# Reshaping a minibinder, side chain by side chain

The target was the gamma subunit of a bacterial 2-oxoglutarate:ferredoxin oxidoreductase.

Target sequence: MAKRFNIRMAGVGGQGVVTGSHILSTAVINAGGESTIVPFYGSEKRMAPVESYVRVSDEAIYEIGEITFPHIIIIFHPQVITHGKSYTMPFYFGLKEDGIALINNDGPMKLHKDQARELEERRAKLYYIPATKISLDVSGMDLATNMALMGAIGAITGLTNMAALEQAVKDRFLGKGFVVSGGTAALDSVVERKFKKKQELIEKNVAVMRAAWNYAVDKGWASKDVKRVDEPVAAAATA

Starting binder sequence: MSLAEIIERLERRLRELLEEIDRQLDRDSGASPDAPEDEKLARVLFLSEDEEKVRELNRTFDRLYDVYQEYRENRRRQ

The two are predicted to dock like this:
């Protein structure tokens, strides 16, 4: 049976939402699946909404455009919820029954009672992760919220694995061999310090991602039962 | 052009790309901090939304790596 998972990611400018979607999509491919992304960002500048749509399948994907009925939503900034900073309103619009919402916040958020009722009626599972705090604690910077969220959703859904996620980060950023071995005198040059710094930052990216994966596992959120509703099975998937 | 001169040109191009991407991120985030060099690289690597610029940055790093390794190899043989 072919499985399809539609993911809507929402945040604000400067959070690397599109970067996170590329990392997740690449990690799905690295784990043997099919995935595409469709980034969407508006003309507004400061703190403008950013959305990206990720499709995951075990078969080829031909759909393009926005995802109206996601199985999974990932909220990169609480203001998507508290201030309506979203192209899709309410933030959970179109979320399928038994759908998942992964939300960057230090704890549960108070939702308007109508929103809470609608989410309960569709049996949505809300996961609150302090992704920005994890980024700060692990990397010393609050710049890897996106990597934390990709690690956590990987653990929750089983759409990829941590090795594939790590490789996706390296595929995007590492390039040619950055391990400069042996001769420490060569590391004193400006050029070699740039490569060493880049490698350190990439490793911190991965460390944040792994910490968030482990956070989700430690919370007991890791499940392989992400439901794929209403997606037809393509015959080639059984070969 | 010497390998040293090529390295200087590639280092300048890296700086230009970092500043260009960093300015894009400042516009998107609604902040314009005068960030340290290490933070600029982190912001570019963690947060950049411009796929073409990120690929160009990575190609420039790769080219710099190749030229620098050749430069070091030539000096070691001398």
């Amino acid at each position: 049976m072919a499985k399809r998972f539609n993911i809507r990611m929402a945040g604000v400018g400067g959070q690397g939402v599109v970067t996170g979607s590329h990392i997740l999509s690449t990690a799905v491919i690295n784990a043997g699946g099919e995935s595409t992304i469709v980034p969407f960002y508006g003309s507004e500048k400061r703190m403008a909404p950013v959305e990206s749509y990720v499709r995951v399948s075990d078969e080829a994907i031909y759909e393009i455009g926005e995802i109206t009925f996601p199985h999974i939503i990932i909220i990169f900034h609480p203001q998507v919820i508290t201030h309506g900073k979203s192209y899709t309103m309410p933030f959970y619009f179109g979320l399928k029954e038994d759908g998942i919402a992964l939300i960057n916040n230090d704890g549960p958020m108070k939702l308007h009672k109508d929103q809470a009722r609608e989410l309960e009626e569709r049996r949505a599972k809300l996961y609150y992760i302090p992704a920005t705090k994890i980024s700060l604690d692990v990397s010393g910077m609050d710049l890897a919220t996106n990597m934390a969220l990709m690690g956590a959703i990987g653990a929750i859904t089983g759409l990829t694995n941590m090795a594939a996620l790590e490789q996706a980060v390296k595929d995007r950023f590492l390039g040619k061999g950055f391990v400069v071995s042996g001769g420490t005198a060569a590391l004193d040059s400006v050029v070699e310090r740039k490569f060493k710094k880049k490698q350190e930052l990439i490793e911190k990216n991965v460390a944040v991602m792994r910490a968030a994966w482990n956070y989700a596992v430690d919370k007991g959120w890791a499940s392989k039962d992400v439901k794929r509703v209403d997606e037809p099975v393509a015959a080639a998937a059984t070969a | 052009m010497s390998l040293a001169e090529i390295i200087e040109r590639l280092e300048r191009r890296l700086r230009e790309l970092l500043e260009e991407i960093d300015r894009q991120l400042d516009r998107d985030s609604g902040a314009s901090p005068d960030a340290p060099e290490d933070e600029k690289l982190a912001r570019v690597l963690f947060l950049s939304e411009d796929e073409e610029k990120v690929r160009e940055l990575n190609r420039t790093f790769d080219r710099l790596y190749d030229v620098y390794q050749e430069y070091r190899e030539n000096r070691r043989r001398q």

Every structure and binding outcome here was computed, and none was checked by experiment.

## The second helix and its neighbors

We began with two replacements in the binder, L to W at position 45 and F to L at position 61. With these, it was predicted to hold the target far less firmly. In the starting design, L45 on the second helix lay against the target's F173, K198 and L201, while F61 on the third helix met the target's F195 and K198. The variant could not be placed reliably on the target, so we had no new contacts to inspect and could not divide the blame. The starting design remained the incumbent, our best so far.

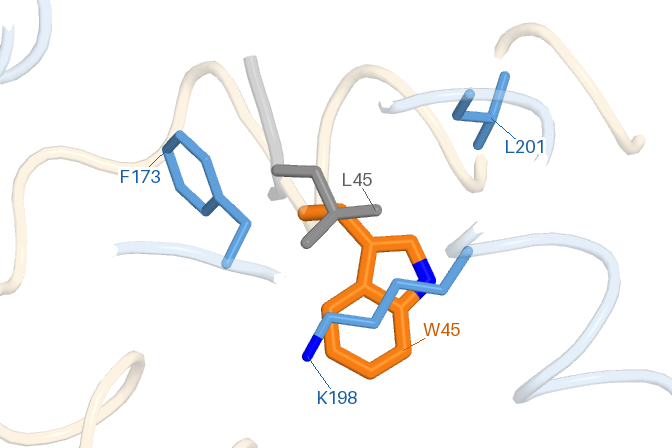
L to W at binder position 45, with the old side chain in gray, the new one in orange and the target's F173, K198 and L201 in blue. Only one of the repeated predictions is pictured each time, with dashes for its possible hydrogen bonds; the text follows the consensus of the predictions, so the two can differ.

Round two brought D to E at position 38, and its predicted effect on binding was essentially nil. The binder's D38 had formed a salt bridge with the target's K197. Glutamate, one carbon longer, still touched that lysine but lost the bridge. Meanwhile, the binder's Y68 traded a hydrogen bond to the target's S189 for one to the backbone of its D188. These shifts may have cancelled out, and we kept the incumbent.

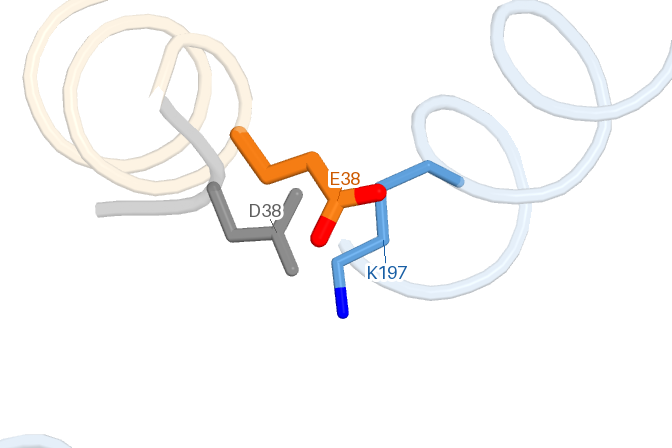
D to E at binder position 38, beside the target's K197.

The next variant, S to Y at position 48 with D to T at position 62, behaved in the model as a severely compromised binder. The backbone of the binder's S48, in the loop after the second helix, had hydrogen-bonded to the target's T19 and R172, and its D62 to the backbone of the target's K176. No dependable complex emerged for the variant. Perhaps tyrosine crowded the loop, or threonine fell short of its partner. Neither was kept.

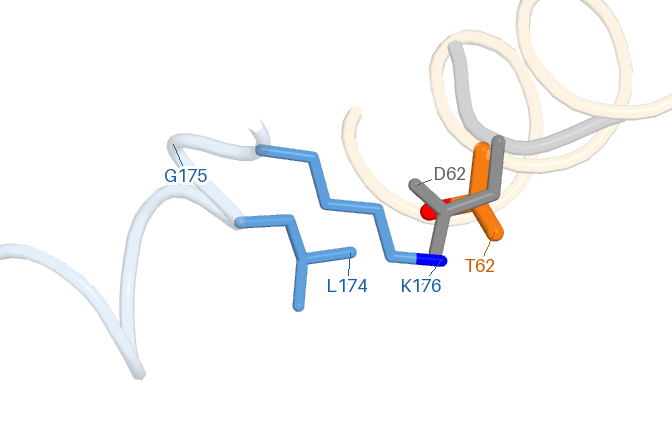
D to T at binder position 62, with the target's L174, G175 and K176.

## The margins of the interface

In round four, the variant with D to F at position 28 was predicted to bind about as tightly as the incumbent. On the binder's first helix, both residues touched the target's G13 and made a backbone-to-backbone hydrogen bond with its M47; the ring also reached the target's E44. A bond between backbones needs no particular side chain, which may explain the tolerance. The incumbent stood.

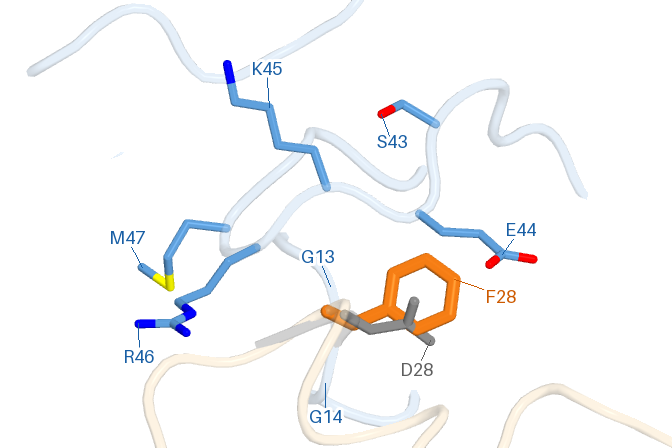
D to F at binder position 28, with target residues including G13, E44 and M47.

Next door, S to G at position 29 was expected to leave affinity intact. The binder's serine had only grazed the target's G13 and M47, and glycine made no lasting contact. There was apparently little to lose here, and the replacement was not carried forward.

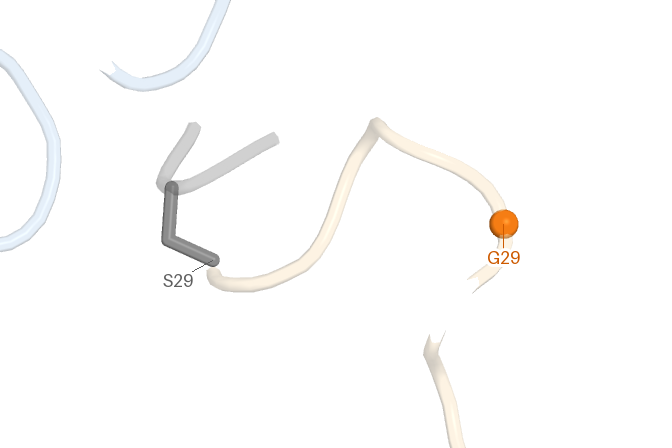
S to G at binder position 29, with the old binder laid onto the new pose and no target residue near enough to draw.

With V to I at position 54, the modelled binder held the target about as firmly as before. This third-helix valine had brushed the target's R172 and F173, and isoleucine brushed only R172. The extra carbon found no new packing, and we stayed with valine.

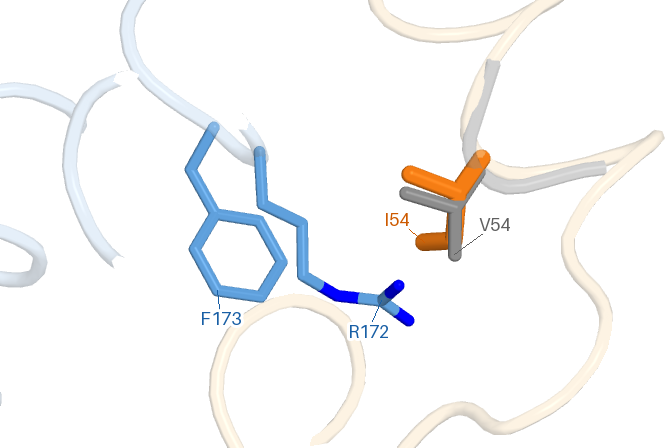
V to I at binder position 54, near the target's R172 and F173.

## Around the binder's loop

Round seven paired S to N at position 48 with D to Q at position 62, and the prediction for binding was unfavorable. The binder's N48 preserved the backbone hydrogen bonds to the target's T19 and R172. Its Q62, however, lost the hydrogen bond to the target's K176 and scarcely reached that residue, while the binder's D66 lost its salt bridge to the same lysine. That suggested a loosened hold on K176, although neither replacement was tried alone. We dropped both.

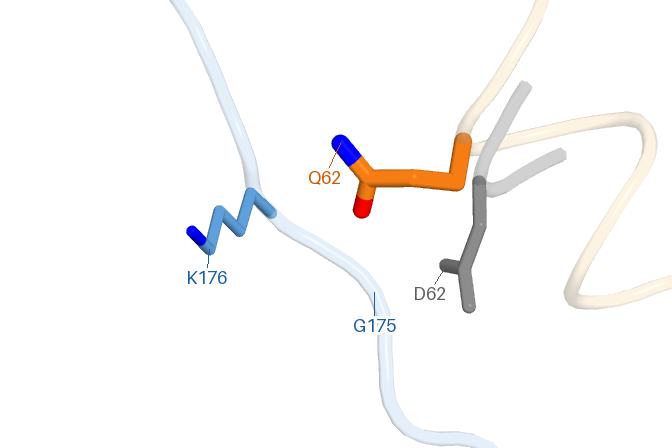
D to Q at binder position 62, beside the target's G175 and K176.

The complex carrying L to N at position 47 was computed to be about as tight as the incumbent's. The binder's leucine had rested on the target's Q15 and L143. Asparagine kept those contacts and hydrogen-bonded to both backbones, while its own backbone bonded to the target's G16. But the binder's S48 lost its bond to the target's T19, and polar groups pay a price for leaving water, so the gains may have been offset. Leucine stayed.

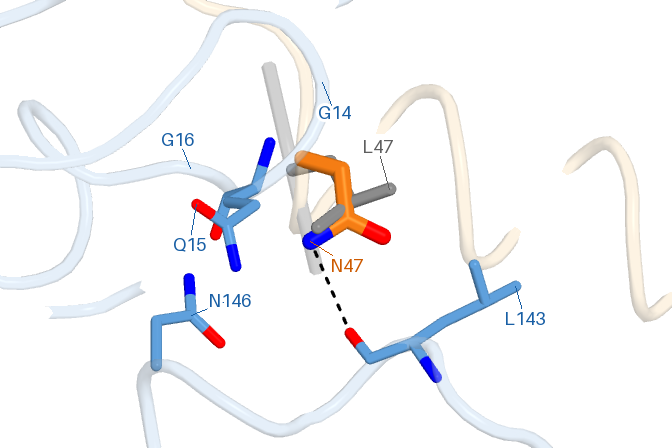
L to N at binder position 47, among the target's G14, Q15, G16, L143 and N146.

In round nine, L to W at position 45, this time alone, was expected to lower affinity sharply. Tryptophan still met the target's F173 and K198 but lost its L201, and the binder's L41 came away from K198. The large, flat ring presumably fitted poorly where leucine had nestled. We discarded it, having learned that it could have been enough to spoil round one.

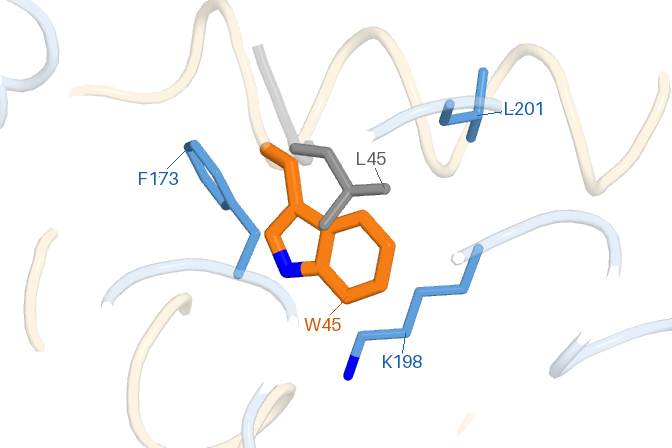
L to W at binder position 45, with the target's F173, K198 and L201.

## Along the first and third helices

With Q to M at position 69, the binder was predicted to hold the target more firmly. Neither residue made steady contact with the target from this spot on the third helix, and the binder's R43 actually lost its contact with the target's L143. The contacts did not explain the gain. This variant became the incumbent, and M69 was carried forward.

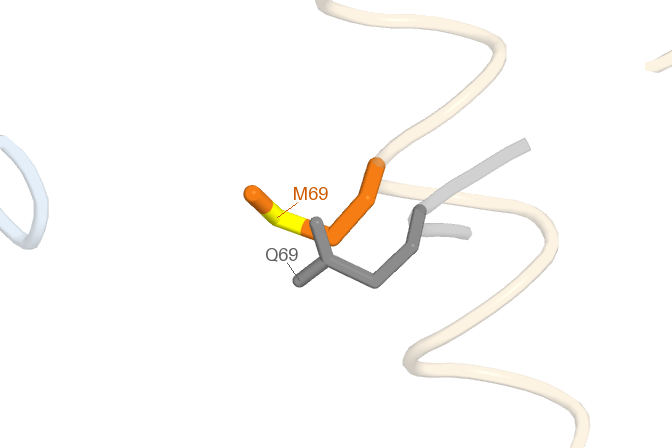
Q to M at binder position 69, with no target residue close enough to draw.

Then came L to G at position 14, strongly unfavorable for predicted binding. Neither residue had a stable contact with the target, yet the binder's L45 slipped off the target's L201, and its F46 left the target's M141 and L143 for F173. Glycine removes hydrophobic bulk and tends to destabilize helices, so a weakened first helix may have disturbed the binding face indirectly. We retained leucine.

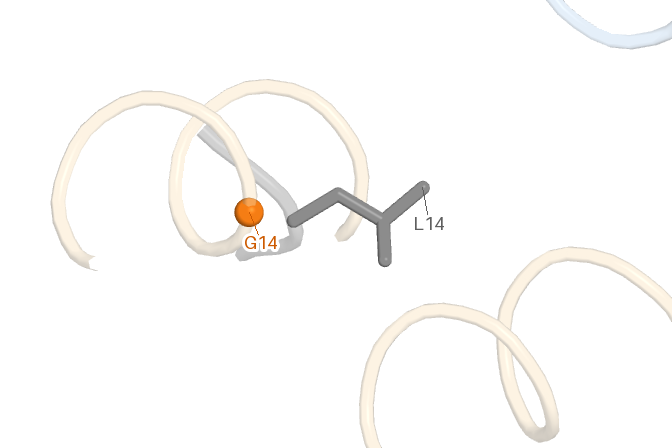
L to G at binder position 14, with no target residue within drawing range.

The variant with F to E at position 61 and R to E at position 72 was modelled as a badly compromised binder. Its E61 gained a salt bridge to the target's K198 but gave up the ring's contact with the target's F195. Its E72 lost arginine's bridge to the target's E192 and sat near the target's D188, negative against negative. The pose shifted as well. Lost packing and charge repulsion were both plausible causes, and the pair was rejected.

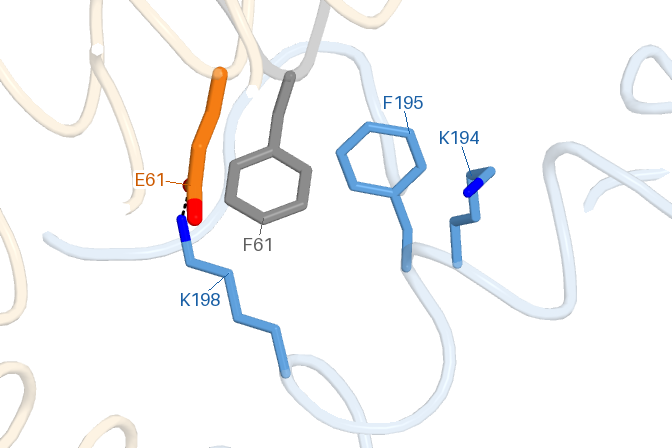
F to E at binder position 61, facing the target's K194, F195 and K198.

## The second helix and the adjoining loop

In round thirteen, the variant with L to I at position 45 and D to H at position 50 was predicted to bind far less tightly than the incumbent. Isoleucine kept leucine's target partners, F173, K198 and L201. Histidine skimmed the target's Y41 and E44, where aspartate had made no steady contact. Elsewhere, the binder's F46 lost the target's A144, and its V54 lost the target's F173. These modest changes did not clearly account for so large a drop or single out either replacement. The incumbent remained.

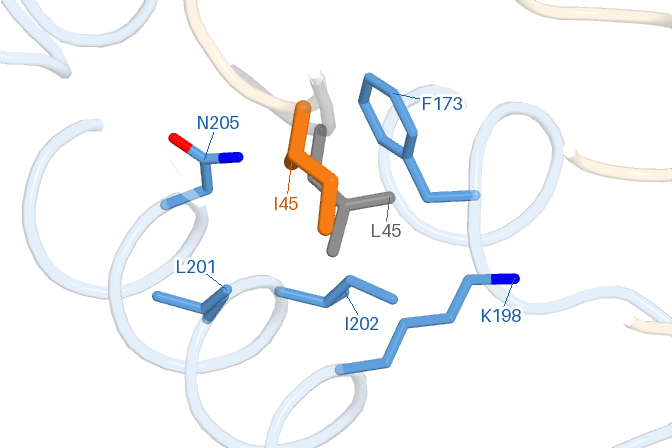
L to I at binder position 45, among the target's F173, K198, L201, I202 and N205.

E to F at position 49 was expected to reduce affinity greatly. The binder's loop glutamate had hydrogen-bonded to the backbone of the target's V17 and V18, at the start of a helix, where exposed amide groups welcome a negative charge. Phenylalanine leaned on the target's V18 and Y41 but could not make those bonds, probably the main cost. We kept glutamate.

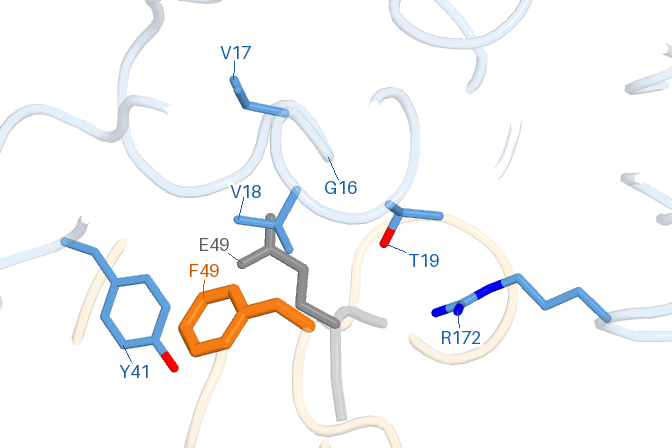
E to F at binder position 49, with target residues including G16, V17, V18 and Y41.

## The third and first helices against the target

Round fifteen combined K to E at position 53 with Y to H at position 65, and the binder was predicted to hold the target far more firmly. Its K53 had lacked a steady partner, whereas E53 formed a salt bridge with the target's K45. Its H65 kept tyrosine's contacts with the target's K176 and F195, and exchanged G177 for V179. The pose also moved, bringing the binder's E11, L14 and R15 onto the target's L187. The new charge pair was an appealing explanation, but we could not separate it from the smaller ring or the shift. Both replacements entered the new incumbent.

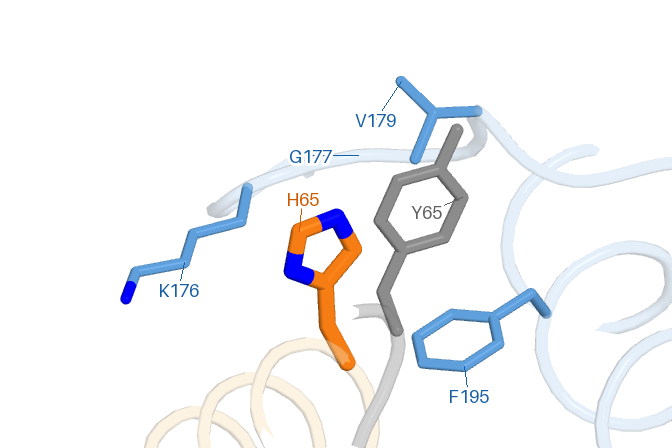
Y to H at binder position 65, beside the target's K176, G177, V179 and F195.

For R to W at position 15, the computed effect on binding was negligible. The binder's arginine had rested on the target's L187, and tryptophan reached its V190 as well. However, the binder's Y68 lost its hydrogen bond and packing with the target's E192, perhaps balancing the gain. Arginine stayed.

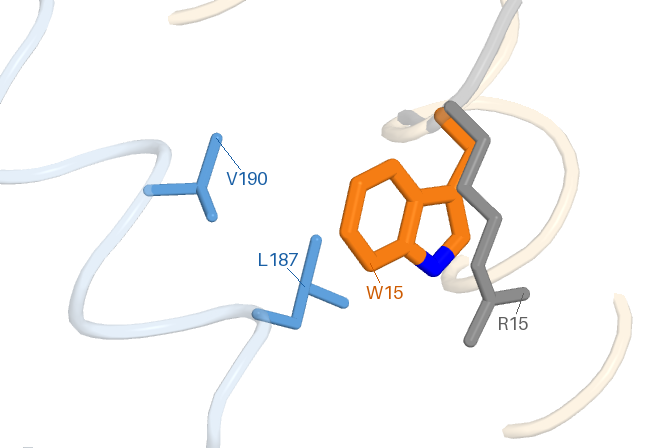
R to W at binder position 15, against the target's L187 and V190.

## What this target asked of a binder

The best design overall came from round fifteen and was predicted to bind far better than the start, with a confidently modelled interface. It carried K to E at position 53, Y to H at position 65 and Q to M at position 69.

Final binder sequence: MSLAEIIERLERRLRELLEEIDRQLDRDSGASPDAPEDEKLARVLFLSEDEEEVRELNRTFDRLHDVYMEYRENRRRQ

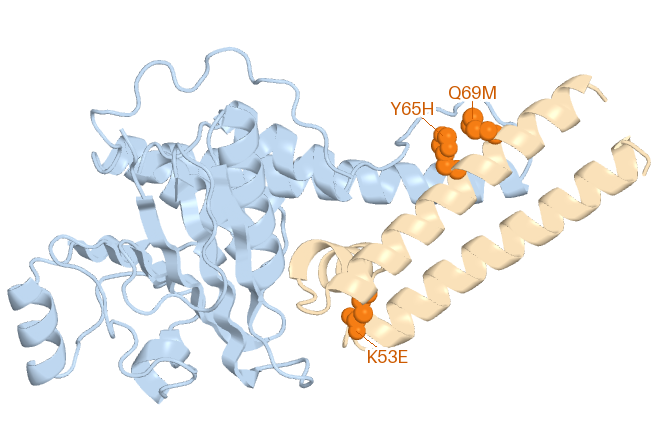
The whole final complex, with the target in pale blue, the binder in pale orange and the side chains that differ from the start as orange spheres.

The predictions favored a well-fitted hydrophobic center. In the final model, the binder's L45 and F46 met the target's F173, while its F61 and L64 met the target's F195. Leucine was preferred to tryptophan at position 45, and the case for an aromatic ring at position 61 rested on paired replacements. In the loop, the predictions favored glutamate at position 49, bonded to the target's backbone from Q15 to V18.

Around that center, they favored complementary charges: the binder's E53 opposite the target's K45, its D62 and D66 at the target's K176, and its R72 at the target's E192. Histidine at position 65 was supported only together with E53. Methionine at position 69 helped on its own, before it settled against the target's V179 and V180 in the final model.

Binder positions 15, 28, 29, 38, 47 and 54 each tolerated the replacement tried, without benefit. The predictions argued against excess bulk at position 45, glycine at position 14 and a nonpolar ring at position 49, and, less certainly, against removing the acid at position 62 or placing one at position 72.